Student: The target is the archaeal sulfur carrier protein CysO.

Its sequence: MKIREIYVRFFGIISSETGHKEIKISTDAKNIGELIVEVCNKYDNLKKRLLSSEDSVLNRHVRCYVNGMDIRLIREYKTRLMDGDKILFLVSFQGG

The starting minibinder: MSLYEEFRRRGRRVFDLLERDFPSEEVRRLRRRFERILESNLSERRGAERLYNVFPDAFSVFLALGGPGYPEIKEEFYEIFDLLQ

A model of the two together, with the target as the first chain:
Amino acid sequence: MKIREIYVRFFGIISSETGHKEIKISTDAKNIGELIVEVCNKYDNLKKRLLSSEDSVLNRHVRCYVNGMDIRLIREYKTRLMDGDKILFLVSFQGG
Amino acid sequence: MSLYEEFRRRGRRVFDLLERDFPSEEVRRLRRRFERILESNLSERRGAERLYNVFPDAFSVFLALGGPGYPEIKEEFYEIFDLLQ
């Protein structure tokens, strides 16, 4: 089991509504999808803001970056995590 | 100051910095997209939404071009993202 230290930053309405700006988390999550589920299970107020359902899919207005790369341009929820990775969550207004 | 005016002012500053430190066709294309929104006849609300959405795309480009070495520009993006309260 590999434990990774991951740094998560939340911006704008995500941080203002949830009270979470930065989180340091020790996790065995292998990819961003697993991390999202873990974070939302640990912090109840993040779940409603980040997820489109009670499951594991982000709201379409939420963008997620792993080390500065939008996960939609990599492998989406299967984007791999490494020790020390920096994750950013922010909102956008559209798909346009 | 309105959200539209905040995004206009901060966006011009960010693109000035990006063109200073990362002169590239990608940065120029993003700046043209930003400037066209400023010239549009959109309502202030729609204009603000359109202006804002340039910034996540510009941020992705900035990071790909070597942005971690430029904390000044990174912090400008972070301040923009935090304006959506």

Tutor: Every structure and every shift in binding here comes from prediction, not measurement.

Student: In the model, do arginine in place of the binder's Leu17 and methionine in place of its Leu63 tighten or loosen the complex?

Tutor: They tighten the predicted complex greatly, and this variant becomes the incumbent, the design that new mutations build on. Position 17, in the first helix, has no lasting contact with the target before or after. In the third helix, Met63 rests against target Gly68, as leucine did. A flexible, unbranched chain may fit better over a glycine's exposed backbone, but the contacts don't explain the gain, and neither mutation can take sole credit.

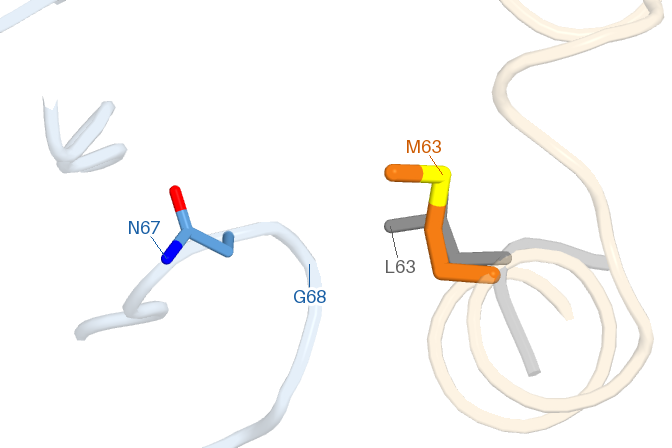
Methionine in place of Leu63 beside target Asn67 and Gly68, with the old side chain gray, the new one orange and target residues blue. These views use one predicted model apiece and draw its polar contacts as dashes; the text goes by what most predictions agree on, which may be fewer bonds.

Student: Rate isoleucine in place of both Asp57 and Met63 on the binder: helps, hurts, or neutral?

Tutor: It hurts badly in the prediction. Asp57 forms a salt bridge with target Arg63, which isoleucine cannot do, and a branched side chain may sit less easily than methionine on target Gly68. The variant cannot be placed reliably on the target, so both explanations are inferences.

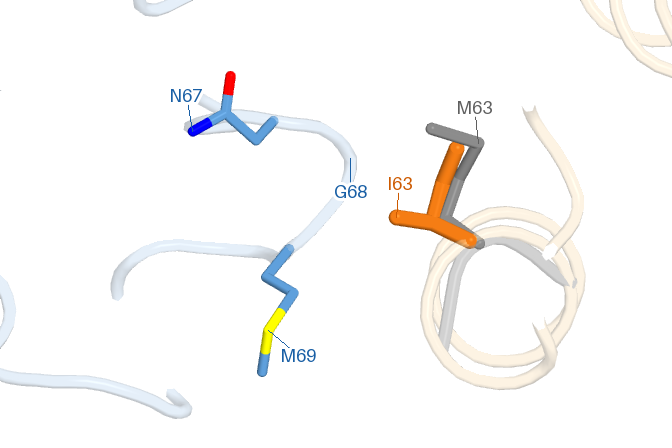
Isoleucine in place of Met63, overlaid on the earlier pose, near target Asn67, Gly68 and Met69.

Student: Evaluate arginine in place of Tyr78 with tyrosine in place of Leu84: better binder, worse, or equivalent?

Tutor: A far worse predicted binder, with no dependable docked arrangement. Tyr78, in the binder's fourth helix, lies against target Arg9, Phe11 and Leu88. Leu84, in its tail, touches target Val91 and Phe93 and makes a backbone-to-backbone hydrogen bond with target Ile13. Either the added charge or the added bulk could disturb this packing.

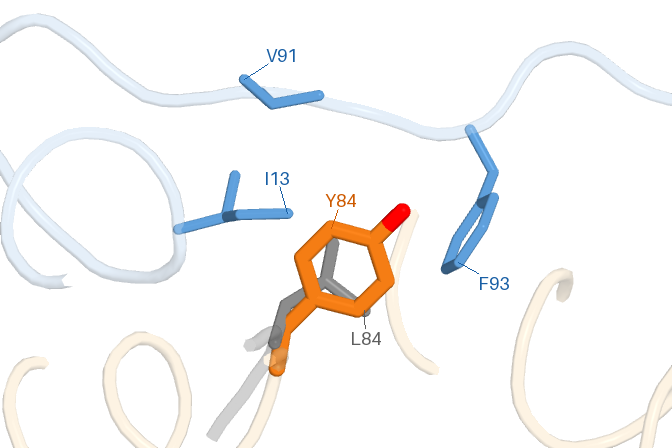
Tyrosine in place of Leu84, with target Ile13, Val91 and Phe93.

Student: Judge arginine in place of Tyr78 alone: does binding drop?

Tutor: Yes, predicted binding drops steeply, and the complex is again uncertain. This mutation is therefore damaging by itself, probably because it takes a ring away from target Phe11 and Leu88 while setting a positive charge beside target Arg9.

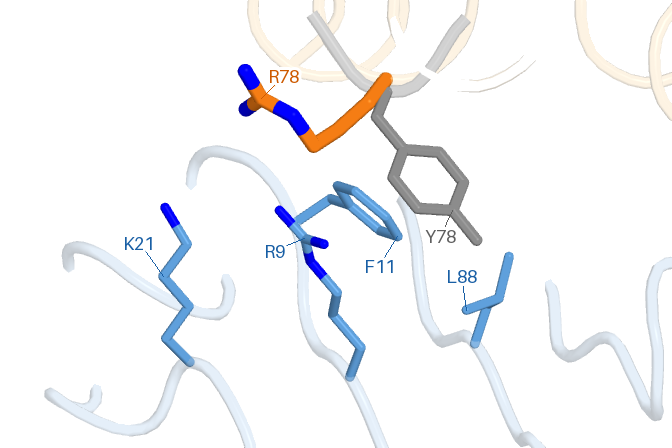
Arginine in place of Tyr78, overlaid on the earlier pose, near target Arg9, Phe11 and Leu88.

Student: Do tyrosine in place of the binder's Arg50 and glutamate in place of its Asp57 tighten or loosen the modelled complex?

Tutor: They loosen it severely, leaving no trustworthy structure. Arg50, in the third helix, has no steady partner on the target. Glutamate keeps the charge that pairs Asp57 with target Arg63, but its extra length might spoil the geometry. The tyrosine could also be responsible.

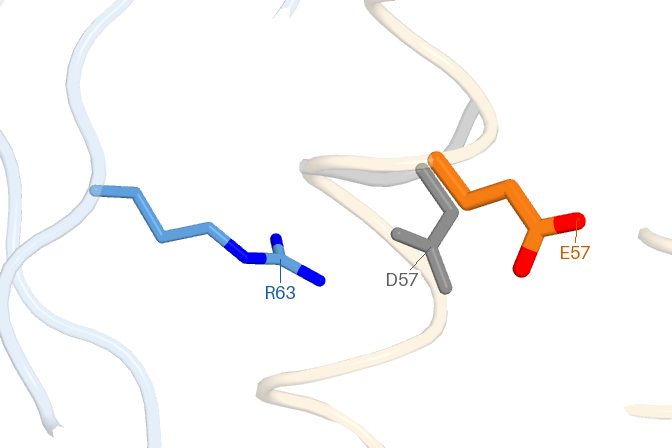
Glutamate in place of Asp57, overlaid on the earlier pose, beside target Arg63.

Student: Does serine in place of Arg33, with arginine in place of Asp82, help the binder, hurt it, or neither?

Tutor: It hurts predicted binding greatly, and the binder's placement becomes unclear. Arg33, in the second helix, makes no stable target contact, whereas Asp82 hydrogen-bonds to the backbone of target Gly12. A long positive side chain there, near target Arg9 and Lys21, is the likelier culprit, though this round doesn't isolate it.

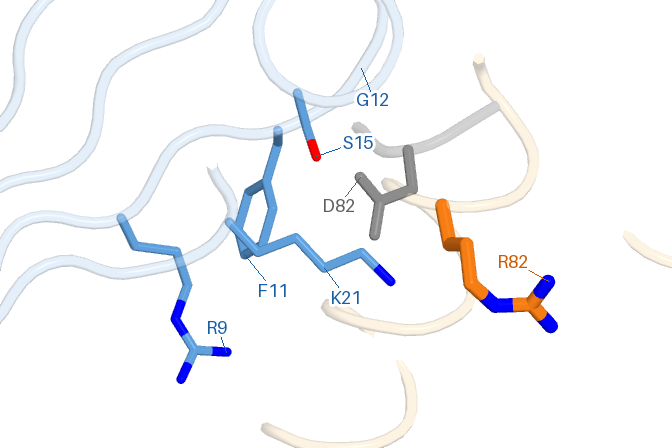
Arginine in place of Asp82, with target Arg9, Gly12 and Lys21.

Student: Is the binder better, worse, or equivalent with tryptophan in place of Pro56?

Tutor: Far worse, by prediction. The compact proline, in the third helix, nestles against target Leu90 on a strand. Tryptophan's double ring probably lacks room there, and the model finds no convincing fit.

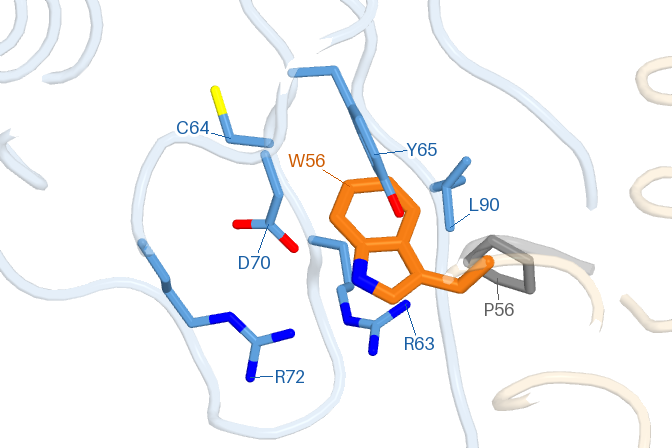
Tryptophan in place of Pro56, overlaid on the earlier pose, near target Arg63, Tyr65 and Leu90.

Student: With glutamine in place of the binder's Glu49 and asparagine in place of its Asp82, does binding drop?

Tutor: Yes, computed binding drops sharply. Yet Gln49 still lies on target Phe93, and Asn82 keeps the hydrogen bond to target Gly12 while adding contact with Phe11 beside it. The contacts don't account for the loss. Each mutation removes a negative charge, so weaker attraction to the target's basic residues is one possibility.

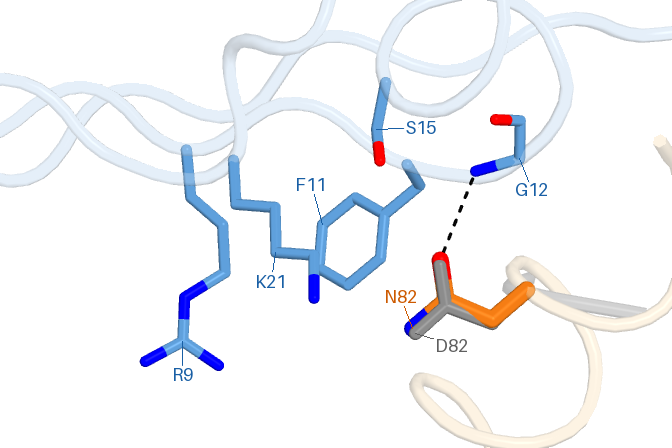
Asparagine in place of Asp82, with target Arg9, Phe11, Gly12 and Lys21.

Student: Take phenylalanine in place of Tyr52, glutamate in place of Pro56 and glutamine in place of Ser60, all in the binder's third helix. Does the modelled complex tighten or loosen?

Tutor: It tightens, and all three mutations join the incumbent. Tyr52 hydrogen-bonds to the backbone of target Val91 and touches that residue, Ser92 and Phe93. Phe52, lacking the hydroxyl, gives up the bond and settles against target Leu90 and Ser92. Glu56 trades proline's contact with Leu90 for a hydrogen bond to Ser92. Where Ser60 only grazes the target, the longer Gln60 lies against its Tyr65 and hydrogen-bonds to the backbone of its Asp70.

Elsewhere, binder Leu84 shifts from target Val91 to Ser92, and binder Asn53 loses its bond to the backbone of target Phe93. Polar side chains that reach farther plausibly outweigh the losses, but the three contributions can't be separated here.

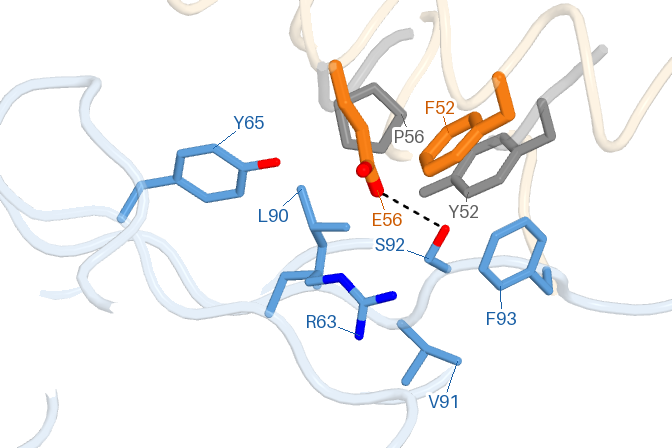
Phenylalanine in place of Tyr52 and glutamate in place of Pro56, with target Tyr65, Leu90, Val91 and Ser92.

Student: How do you rate a binder with aspartate in place of Glu56, serine in place of Met63 and threonine in place of Asp82?

Tutor: The combination hurts heavily in the model, which yields no reliable complex. Aspartate may be too short to reach target Ser92, and serine offers target Gly68 little surface. Threonine cannot keep the salt bridge that Asp82 makes with target Lys21 in this incumbent. Any of these could matter.

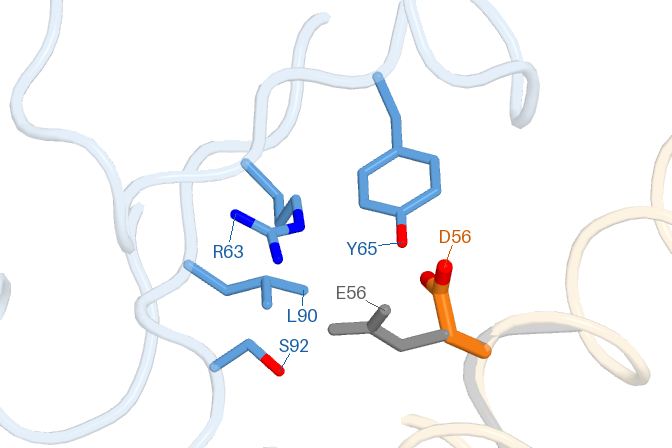
Aspartate in place of Glu56, overlaid on the earlier pose, near target Tyr65 and Ser92.

Student: Evaluate tryptophan in place of Phe81: better binder, worse, or equivalent?

Tutor: Much worse in the prediction, with no settled binding position. Phe81, in the fourth helix, presses on target Phe11 and Leu90, a hydrophobic patch on the strands. Tryptophan is also aromatic, so its larger size or different shape seems to be the trouble.

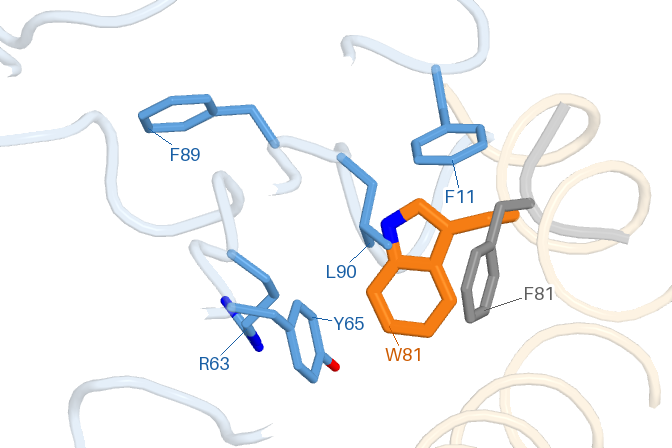
Tryptophan in place of Phe81, overlaid on the earlier pose, near target Phe11 and Leu90.

Student: Judge lysine in place of the same Phe81: does binding drop?

Tutor: Yes, it is expected to drop a long way, and no credible complex emerges. Lysine lacks the flat ring and would bring a charge onto that greasy patch, where shedding water is probably costly.

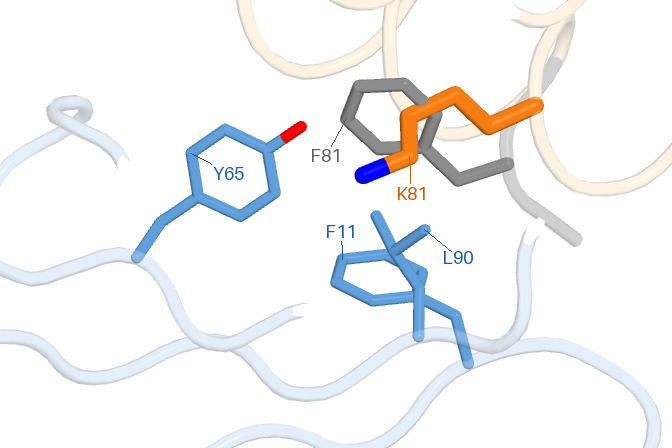
Lysine in place of Phe81, overlaid on the earlier pose, near target Phe11, Tyr65 and Leu90.

Student: In the model, does methionine in place of the binder's Tyr78 tighten or loosen the complex?

Tutor: It loosens the modelled complex drastically, leaving its geometry in doubt. Methionine is uncharged, so repulsion alone can't explain both substitutions here. Methionine and arginine each lack the broad ring and its hydroxyl, suggesting that target Arg9, Phe11 and Leu88 favor tyrosine's shape.

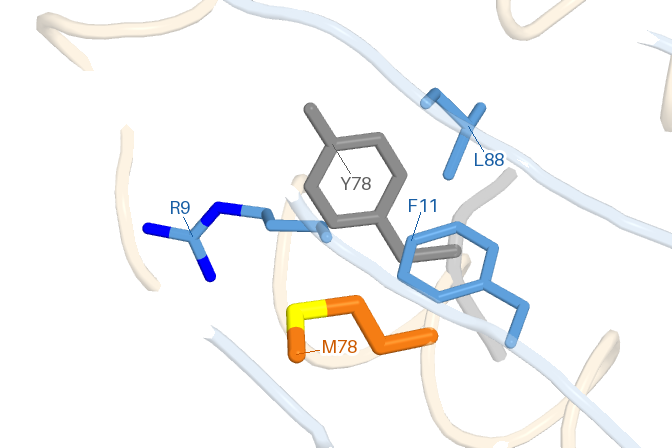
Methionine in place of Tyr78, with target Arg9, Phe11 and Leu88.

Student: Rate leucine in place of both Glu56 and Phe59, plus threonine in place of Phe81: does that help or hurt the binder?

Tutor: It hurts predicted binding severely, and the docking is unresolved. Leucine cannot make Glu56's hydrogen bond to target Ser92. The binder also loses the Phe59 ring from target Gly68 and Leu88, and the Phe81 ring from target Phe11 and Leu90. Thinner packing is a likely cause, though the blame can't be divided.

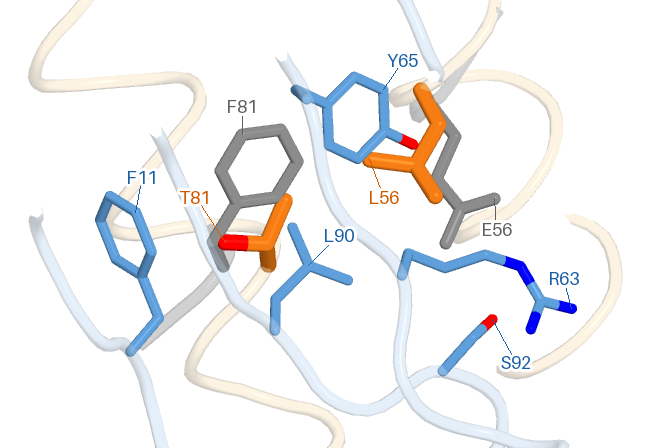
Leucine in place of Glu56 and threonine in place of Phe81, overlaid on the earlier pose, near target Phe11, Leu90 and Ser92.

Student: Does methionine in place of Leu84 make a better, worse, or equivalent binder?

Tutor: A better predicted binder, and the new incumbent. Leu84 by now touches target Ser92 and Phe93. Met84 keeps both, and regains contact with target Val91 and the backbone hydrogen bond with target Ile13. Its longer, more pliable chain may let the tail seat more comfortably.

Binder Phe59 also picks up target Tyr65. The gain comes despite binder Glu56 now lying near the like-charged target Asp70, Asp82 losing its bridge to target Lys21, and Gln85 losing its contacts with target Gly12 and Ser16.

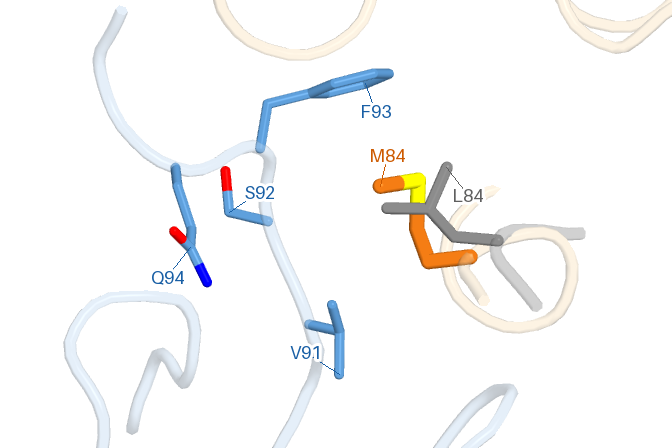
Methionine in place of Leu84, with target Val91, Ser92 and Phe93.

Student: With threonine in place of the binder's Phe52, does binding drop?

Tutor: Yes, modelled binding falls steeply, and the binder has no clear seat. Phe52 spans target Leu90, Ser92 and Phe93. Both tyrosine and phenylalanine are accommodated here, so a small, branched threonine probably covers too little of that stretch.

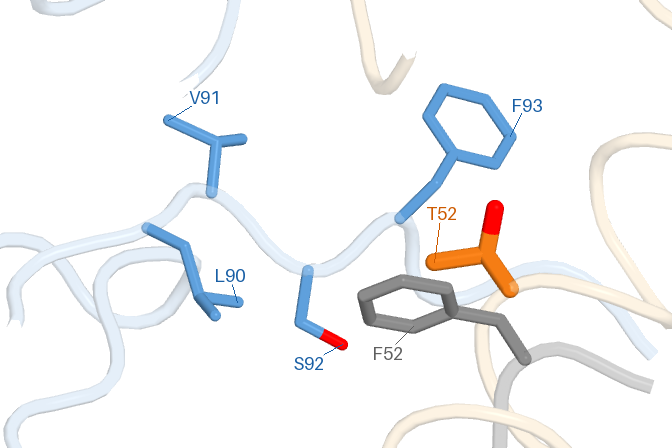
Threonine in place of Phe52, with target Leu90, Ser92 and Phe93.

Student: Does proline in place of the binder's Gln85 tighten or loosen the computed complex?

Tutor: It loosens it. Either residue at the tail's tip only brushes target Ile13 and Val91, but with proline the neighboring Met84 loses its backbone hydrogen bond to Ile13. Proline restricts the backbone of the residue before it, which may pull that bond out of line.

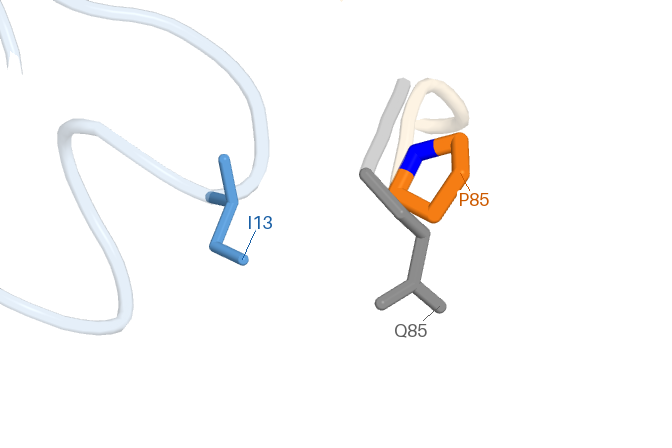
Proline in place of Gln85, beside target Ile13.

Student: Rate the binder with phenylalanine in place of Glu49, leucine in place of Phe81 and glutamate in place of Asp82: helps, hurts, or neutral?

Tutor: The set hurts greatly in the prediction, giving no firm arrangement. Glu49's contact with target Phe93 would have to pass to a bulky ring, leucine may cover target Phe11 and Leu90 less fully, and glutamate may overshoot the backbone of target Gly12. This round can't tell these apart.

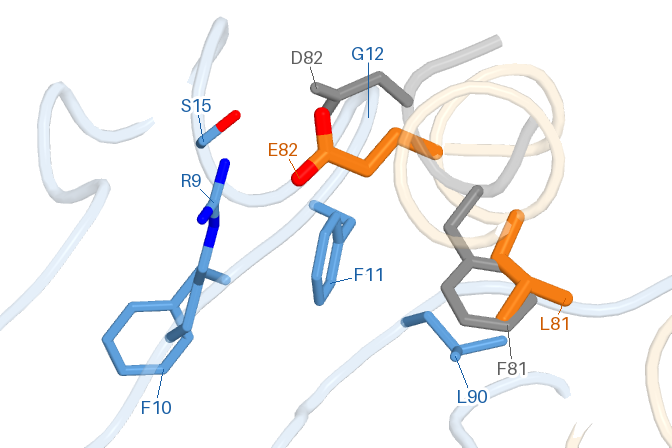
Leucine in place of Phe81 and glutamate in place of Asp82, overlaid on the earlier pose, near target Phe11, Gly12 and Leu90.

Student: Evaluate glycine in place of Glu56: better binder, worse, or equivalent?

Tutor: Far worse, as computed. Glu56 hydrogen-bonds to target Tyr65 and Ser92, while glycine manages only a backbone bond to Tyr65. Binder Gln60 also comes away from Tyr65, and Met84 from target Val91 and Ser92. New contacts from binder Asn53 to target Phe93, and a salt bridge from binder Asp57 to target Arg63, don't compensate. Glutamate seems to help position the binder, and glycine may also weaken the helix.

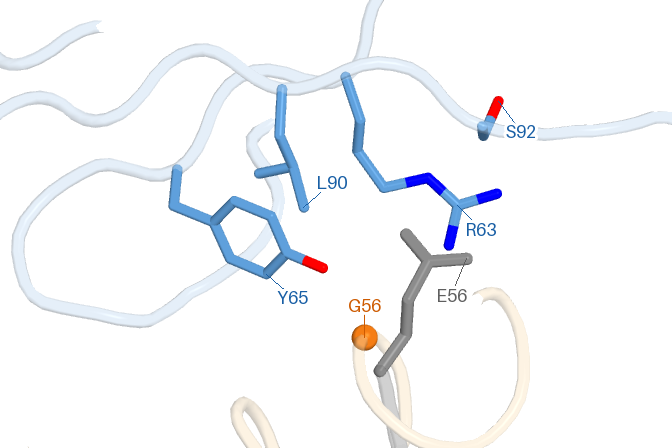
Glycine in place of Glu56, with target Arg63, Tyr65 and Ser92.

Student: Which design comes out best overall?

Tutor: The one carrying Arg17, Phe52, Glu56, Gln60, Met63 and Met84. It is predicted to bind far better than the starting design, with a confidently modelled interface.

Its sequence: MSLYEEFRRRGRRVFDRLERDFPSEEVRRLRRRFERILESNLSERRGAERLFNVFEDAFQVFMALGGPGYPEIKEEFYEIFDLMQ

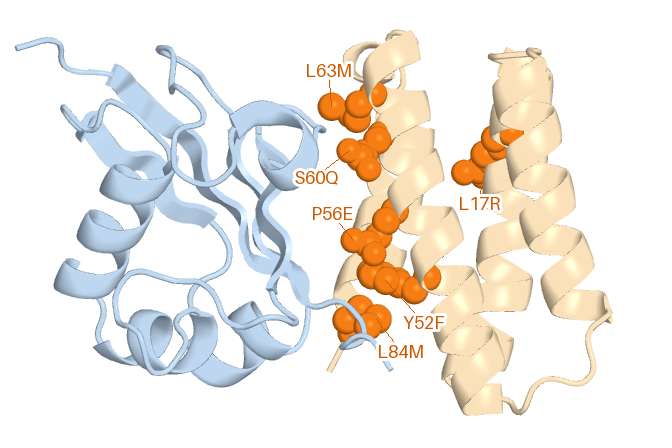
The whole final complex, with the target pale blue, the binder pale orange and side chains that differ from the start as orange spheres.

Student: So what does this target want from a binder?

Tutor: The predictions favor aromatic rings over the target's strands: binder Tyr78 on Arg9, Phe11 and Leu88, binder Phe81 on Phe11 and Leu90, and binder Phe52 along Leu90, Ser92 and Phe93. Single mutations support each of these. Binder Phe59 and Met63 extend the packing to target Gly68, though their evidence comes only from combined mutations.

Around that core, the predictions favor a hydrogen-bonding glutamate at binder position 56 and a flexible methionine at 84, with the tail free to pair with the backbone of target Ile13. Less certainly, they favor glutamine at 60 and keeping the binder's acidic Glu49, Asp57 and Asp82. They argue against removing the rings, putting tryptophan or lysine at 81, putting tryptophan or glycine at 56, and stiffening the tail with proline.